User: The target is a DUF2116 family Zn-ribbon domain-containing protein from Bacteroidota.

Target (residues unprefixed): MVNIKKMDRKRCIECTEPIYGRSDKKFCNDSCRNAYNNKLNSTNYNILRDINNHLRRNRRILQELLGEEKMTKVKRHKLMKFGYSFQYHTHNLTTAKGHDYTFCYEYGFLEIEEDLFLIVKSKDKKEQPKEKNIAIEKNGEQEPH

Starting antibody Fv (heavy chain H:, light chain L:, each numbered sequentially): VH: QVQLQESGPGLVKPSETLSLTCTVSGFSVSSTALHWVRQAPGKGLEWLGVIDTDGDTYYNTPFTSRLTISVDTSKNQFSLKLSSVTAADTAVYYCARLDDVKGAHWGQGTLVTVSS VL: EIVLTQSPDFQSVTPKEKVTITCRASQSVELLLHWYQQKPDQSPKLLIKHADTLASGIPSRFSGSGSGTDFTLTINSLEAEDAATYYCQQDIDDVYTFGQGTKLEIK

Modelled complex:
Amino acid sequence: MVNIKKMDRKRCIECTEPIYGRSDKKFCNDSCRNAYNNKLNSTNYNILRDINNHLRRNRRILQELLGEEKMTKVKRHKLMKFGYSFQYHTHNLTTAKGHDYTFCYEYGFLEIEEDLFLIVKSKDKKEQPKEKNIAIEKNGEQEPH
Amino acid sequence: QVQLQESGPGLVKPSETLSLTCTVSGFSVSSTALHWVRQAPGKGLEWLGVIDTDGDTYYNTPFTSRLTISVDTSKNQFSLKLSSVTAADTAVYYCARLDDVKGAHWGQGTLVTVSS
Amino acid sequence: EIVLTQSPDFQSVTPKEKVTITCRASQSVELLLHWYQQKPDQSPKLLIKHADTLASGIPSRFSGSGSGTDFTLTINSLEAEDAATYYCQQDIDDVYTFGQGTKLEIK
């Protein structure tokens, strides 16, 4: 068997083929460079996409369980069977009654008893529970009835 | 443990102001909405009004001109004032937390008699 | 204002019978209707919340049903201790209301 001399060359980071040309070259061509960079961007997008998918799924589950009703009661185990993920929500709001709702977008819930939830849809922006306690100043406004 | 207790005069003269205080323990008066309810002898429950966590008050329509509900967070108390009383205001007065989540809790009630 | 109208105002009932009390709201209260029991010389006691959820410590012979405007409290197999006045109550808005009450007596 004749020992053929191997030419050890730098290899492309993307395709692993030998690189020819300048010693500081990292990719065979612009196509390999673009493919590598697209994978990096896709990895970062996967984190955002995964979080958003959980939030969207939670919203759809609450929407489906509520149906056409303005409010409905659901047990914890039913939410879990539908695949609801309690670790993901968009915001929490405390109402003037002191109730702490958890929302995925416009759909939310309140635990009203152990393992029993009241599902609601937020009405409009002016009727949503306050997220902060800073009140609008009432200088010169008429008294409510 | 949650407790509410009414206090105040049991006898009030006609045309004067009925004033009651509810002392609260087991929770903060600022954490929930708080209510006054009364019951005339032999009659049903009559909701008077509420003070919410933002300090906003809402009153039953017949009482809007005579009723004031207020809160004192430093003493963990809230109060009722009903002005210009008549014999029709003779009742047992309850303070209550009417909360379907945190629980419904009532004071013992205090009888207030409006009489000369 | 949301008016709650109970029926009947008064009922005399034989022990172990089924009792039905109704509450009609003048406009929808969704599921935000609750039932209270009041015995003579006592503060009201929550029985049922959100139309049909039994409050803690309440016997299973009590049940509730309904949504929107028409609600029912049912006592399966009435016991002597159930002699009391029953009130429905709504809290969908900032202004709460009670029904006029239904008094139950044992024959």

Every structure and binding effect discussed here is a computational prediction, not a measurement.

What is the net effect of L:D93E + L:Y96F on the starting template? L:D93 grazes K97, and L:Y96 rests against it.

Model: A large net loss in predicted binding. The mutant has no reliable pose. The tyrosine hydroxyl may matter near K97, but the longer acid could also be responsible.

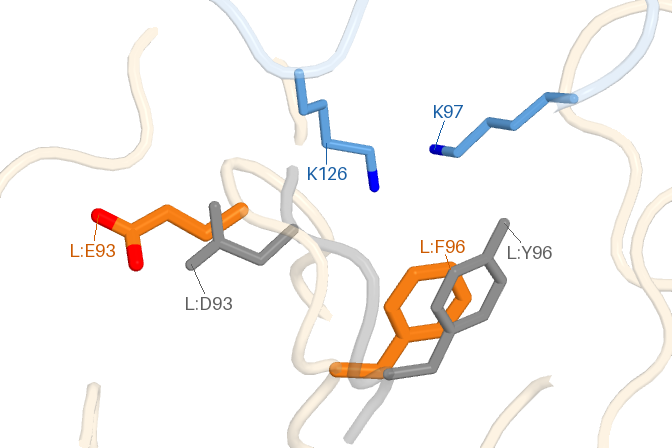
L:D93E + L:Y96F near K97 and K126, with old side chains gray, new ones orange and target residues blue. Here and below, any dashes link polar atoms that lie close in one sampled model; the text goes by what most predictions agree on, which may be fewer bonds.

User: How does H:S31N bind compared with the template? The serine only brushes K97 and G98.

Model: It is predicted to bind about as well, so the template stays. Asparagine brushes the same residues, suggesting that this peripheral site accepts either small polar side chain.

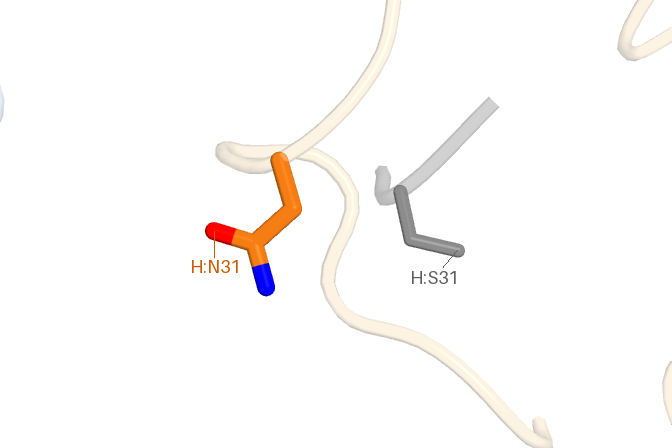
H:S31N, with no target residue near enough to draw.

User: Tighter or looser after L:E30S + L:D93R? L:E30 lies against K70 and M71 and forms a salt bridge with K70, while L:D93 skims K97.

Model: Much looser, by prediction, with no dependable placement. Removing both acids and adding an arginine probably suits these target lysines poorly.

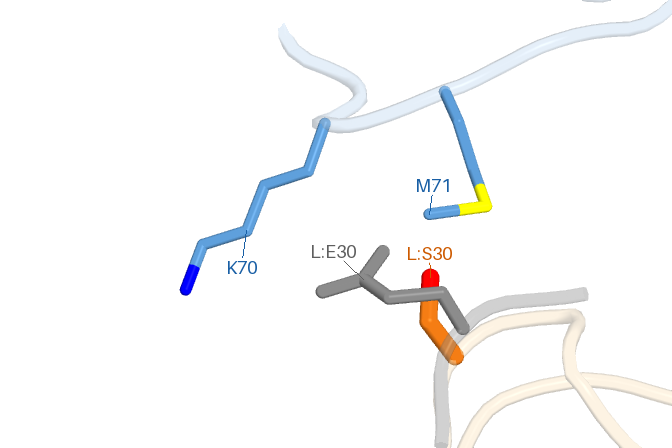
L:E30S near K70 and M71, overlaid on the template's pose.

User: Does binding drop with H:S31E + L:D91W? H:S31 borders K97 and G98, and L:D91 makes a backbone hydrogen bond to K97.

Model: Yes, predicted binding drops sharply, and the new contacts are uncertain. Tryptophan may crowd K97 while removing a favorable charge, though the glutamate could contribute too.

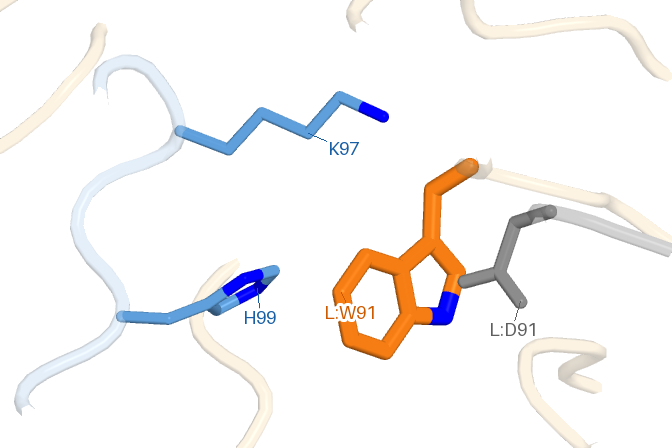
L:D91W near target residues K97 and H99.

User: What is the net result of L:D52R? This CDR-L2 aspartate forms a salt bridge with K73.

Model: A large predicted loss, with no convincing pose. Reversing the charge likely turns attraction to K73 into repulsion.

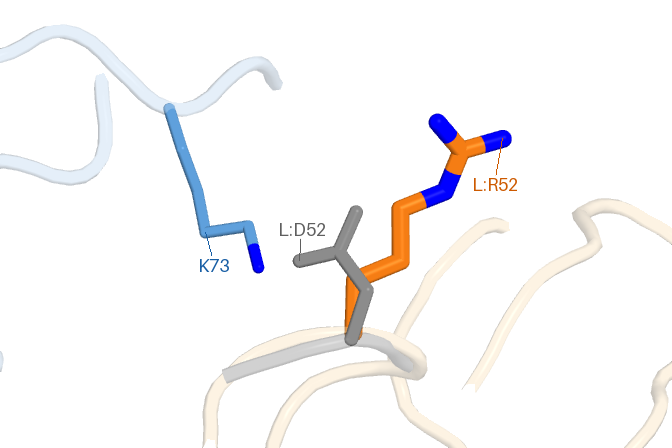
L:D52R beside K73, overlaid on the template's pose.

User: Describe how H:T32S + H:V101T compares with the template. H:T32 hardly reaches K97, while H:V101 nestles against the target's H99, L110 and I112.

Model: It is expected to bind far more weakly, and its placement is unresolved. Threonine resembles valine in shape but would put a hydroxyl against a largely hydrophobic patch. That is a plausible cause, although neither change is tested alone.

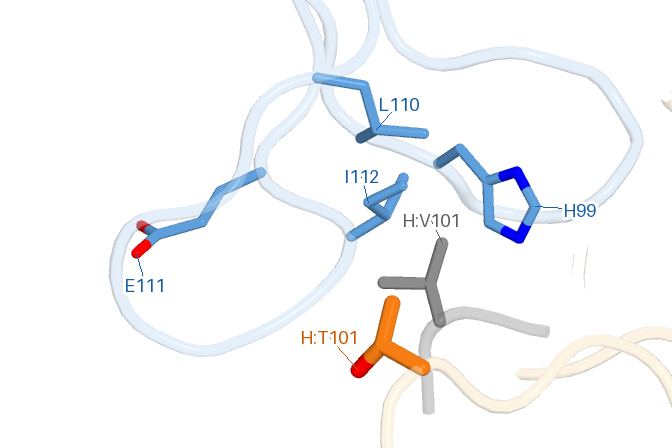
H:V101T near target residues H99, L110, E111 and I112, overlaid on the template's pose.

User: Is L:E30F + L:L31D tighter or looser? L:E30 pairs with K70 and contacts M71, and L:L31 lies along M71, T72 and K73.

Model: Far looser in the prediction, with no trustworthy pose. Phenylalanine cannot keep the salt bridge, and aspartate is probably a poor substitute for leucine's nonpolar surface, even with lysines nearby.

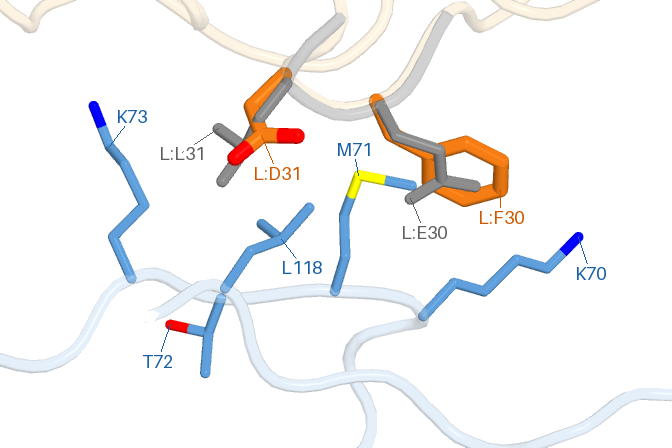
L:E30F + L:L31D near K70, M71, T72 and K73, overlaid on the template's pose.

User: Judge H:D99T + L:E30D: does binding fall? H:D99 leans on the target's H99 and hydrogen-bonds to it, while L:E30 engages K70 and M71.

Model: Yes, computed binding falls steeply, and no clear arrangement emerges. Threonine may lose the bond to the histidine, and the shorter acid may reach K70 less easily.

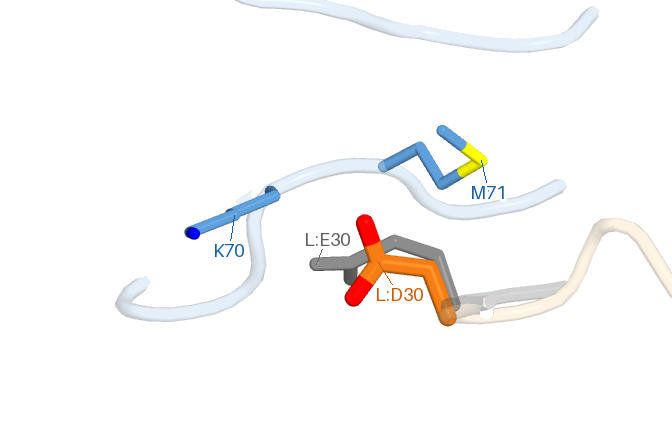
L:E30D near K70 and M71, overlaid on the template's pose.

User: What is the net effect of H:T32N + H:K102N? H:T32 grazes K97, and H:K102 hydrogen-bonds to the backbone of G98.

Model: A large net loss is predicted. The mutant cannot be placed reliably, but asparagine may be too short to reach G98 as lysine does. The share due to H:T32N is unknown.

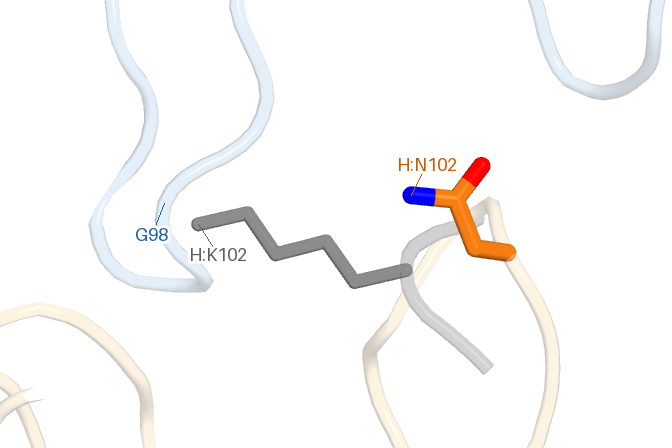
H:K102N near G98, overlaid on the template's pose.

User: How does L:T53V compare? The threonine hydrogen-bonds to K73 and sits against the target's L116.

Model: It is predicted to bind more tightly and becomes the template. Valine packs against both K73 and L116, while L:H50 loses its packing with K73. A methyl in place of the hydroxyl probably suits the leucine and the lysine's hydrocarbon stem well enough to outweigh the lost hydrogen bond.

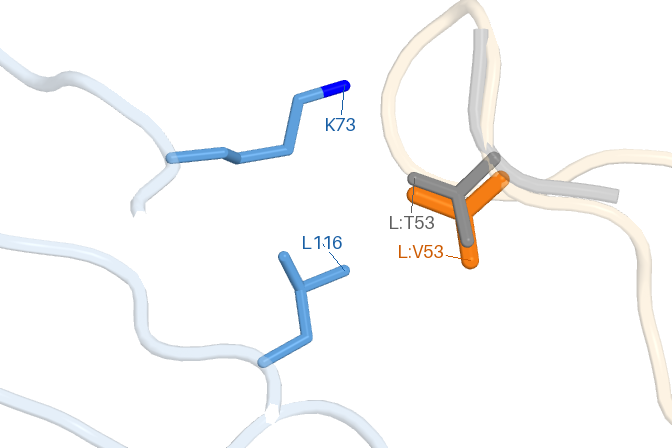
L:T53V beside target residues K73 and L116.

User: Tighter or looser after L:D91K? In this template, the aspartate has both a backbone hydrogen bond and a salt bridge to K97.

Model: Much looser, as modelled, with no settled pose. Lysine removes the favorable charge pairing and likely repels K97.

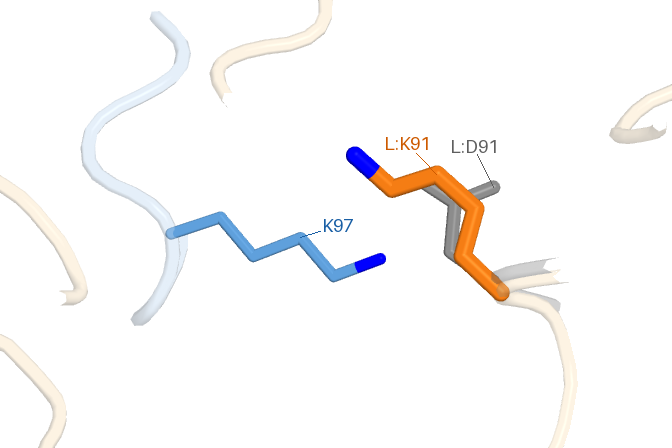
L:D91K beside K97, overlaid on the template's pose.

User: Does binding drop with H:D52N + H:D54N? H:D52 rests on A96, and H:D54 only skims A96, K130 and K132 in this template.

Model: No, predicted binding climbs, and both changes join the template. H:N52 still rests on A96 and H:N54 grazes it, while L:D91 loses its salt bridge to K97. These contacts do not explain the gain. Neutral amides may simply cost less than acids to shield from water beside an alanine.

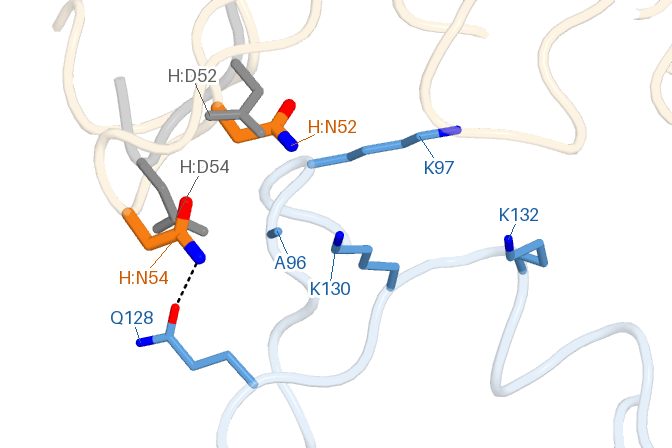
H:D52N + H:D54N near A96, K97, Q128, K130 and K132.

User: What does H:S31G + L:D91I do on balance? H:S31 brushes K97 and G98, and L:D91 retains its backbone hydrogen bond to K97.

Model: It brings a large predicted loss. Glycine brushes only G98, and isoleucine makes just faint contact with K97, without the hydrogen bond. H:A33 now meets K97, but H:D99 loses its packing against the target's H99. Every mutant replacing L:D91 fares badly, which suggests that K97 favors a small acidic neighbor, though glycine may add to this loss.

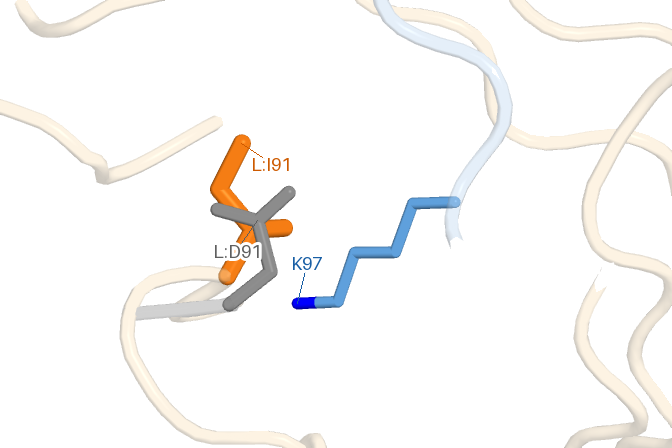
L:D91I beside K97.

User: Describe H:D100T + L:L32M against the template. H:D100 lightly touches the target's H99 and I112, and L:L32 lies against M71.

Model: It is expected to bind more tightly, and both changes carry forward. H:T100 grazes only I112, and L:M32 keeps the M71 contact. Elsewhere, L:D93 gains a backbone hydrogen bond to K97 and L:E30 loses its salt bridge with K70. Flexible methionine may fit M71 better, or removing a charge near I112 may help; the two cannot be separated.

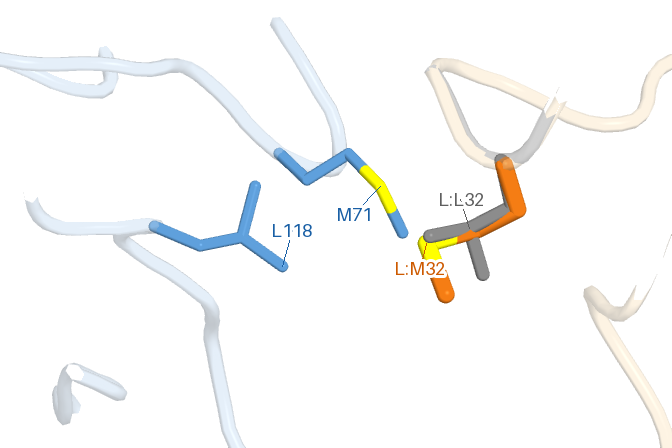
L:L32M near target residues M71 and L118, with the earlier binder overlaid on the mutant's pose.

User: Is binding tighter or looser with H:T53W? The threonine sits against A96 and hydrogen-bonds to its backbone, including through its own backbone.

Model: Far looser, the prediction says. The pose shifts, with tryptophan lying against T94 and A96 and hydrogen-bonding to the backbones of T95 and A96. L:D91 regains its salt bridge, but the backbone-to-backbone bond disappears, as do the contact of H:V101 with L110 and the bond from L:D93 to K97. The bulky ring seems to gain local contact at the expense of the wider fit.

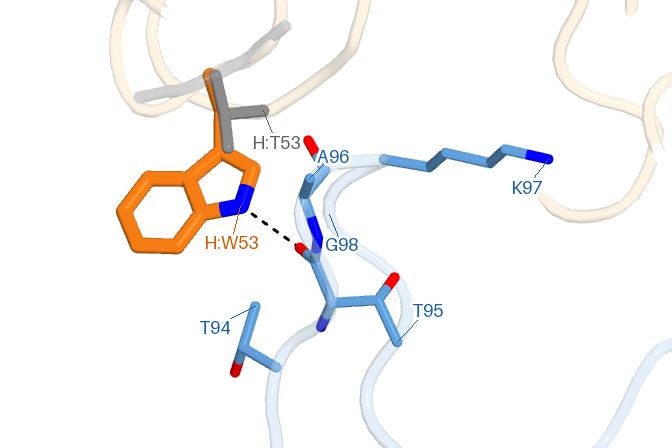
H:T53W near T94, T95, A96, K97 and G98.

User: Judge H:Y58F + H:K102E: does binding drop? H:Y58 has no consistent target contact, and H:K102 bonds to the G98 backbone.

Model: Yes, predicted binding drops. Phenylalanine just reaches K130, and glutamate makes no lasting contact. As with H:K102N, losing a long hydrogen-bond donor is the likely cause, though neither mutant isolates it.

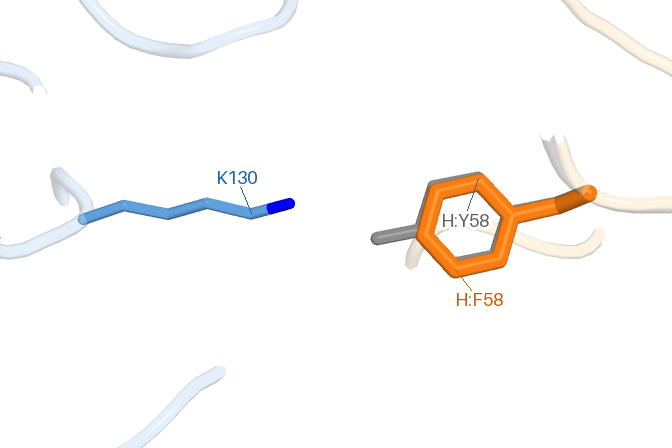
H:Y58F near K130, with the template overlaid on the mutant's pose.

User: Which design ranks highest overall?

Model: The one carrying H:D52N + H:D54N + H:D100T + L:L32M + L:T53V. Its predicted binding is far better than the start's, and its interface is confidently modelled.

Its sequence: VH: QVQLQESGPGLVKPSETLSLTCTVSGFSVSSTALHWVRQAPGKGLEWLGVINTNGDTYYNTPFTSRLTISVDTSKNQFSLKLSSVTAADTAVYYCARLDTVKGAHWGQGTLVTVSS VL: EIVLTQSPDFQSVTPKEKVTITCRASQSVELMLHWYQQKPDQSPKLLIKHADVLASGIPSRFSGSGSGTDFTLTINSLEAEDAATYYCQQDIDDVYTFGQGTKLEIK

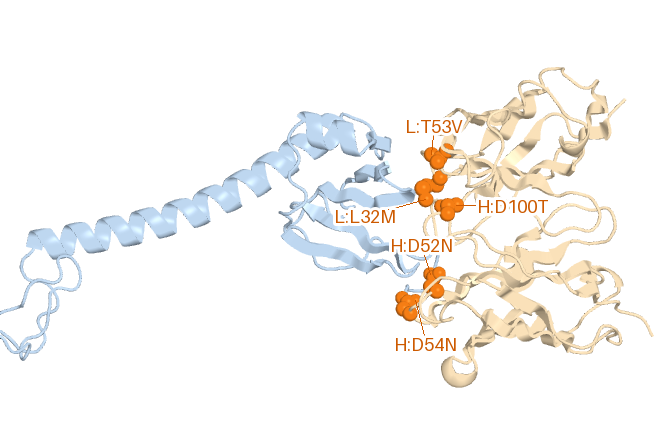
The whole final complex, with the target pale blue, the binder pale orange and side chains that differ from the start as orange spheres.

User: What does this target want from a binder?

Model: The predictions favor nonpolar side chains against its hydrophobic surfaces: H:V101 on H99, L110 and I112, L:V53 on L116, and L:L31 and L:M32 on M71. They also favor acids beside particular lysines, most clearly L:D52 at K73 and L:D91 at K97, and probably L:E30 near K70. L:D93 and L:Y96 also hold K97, while L:K49 pairs with E113 and L:H50 contacts K73 and I112.

Around A96, they favor compact, neutral polar residues, namely H:N52, H:T53 and H:N54. Nearby, H:K102 supplies a long donor to the G98 backbone, and H:D99 hydrogen-bonds to the target's H99.

The predictions argue against positive charges facing K73 or K97 and against bulk at H:T53. With less certainty, because those changes come in pairs, they also disfavor polar replacements for H:V101 or L:L31 and hydrophobic ones for L:D91.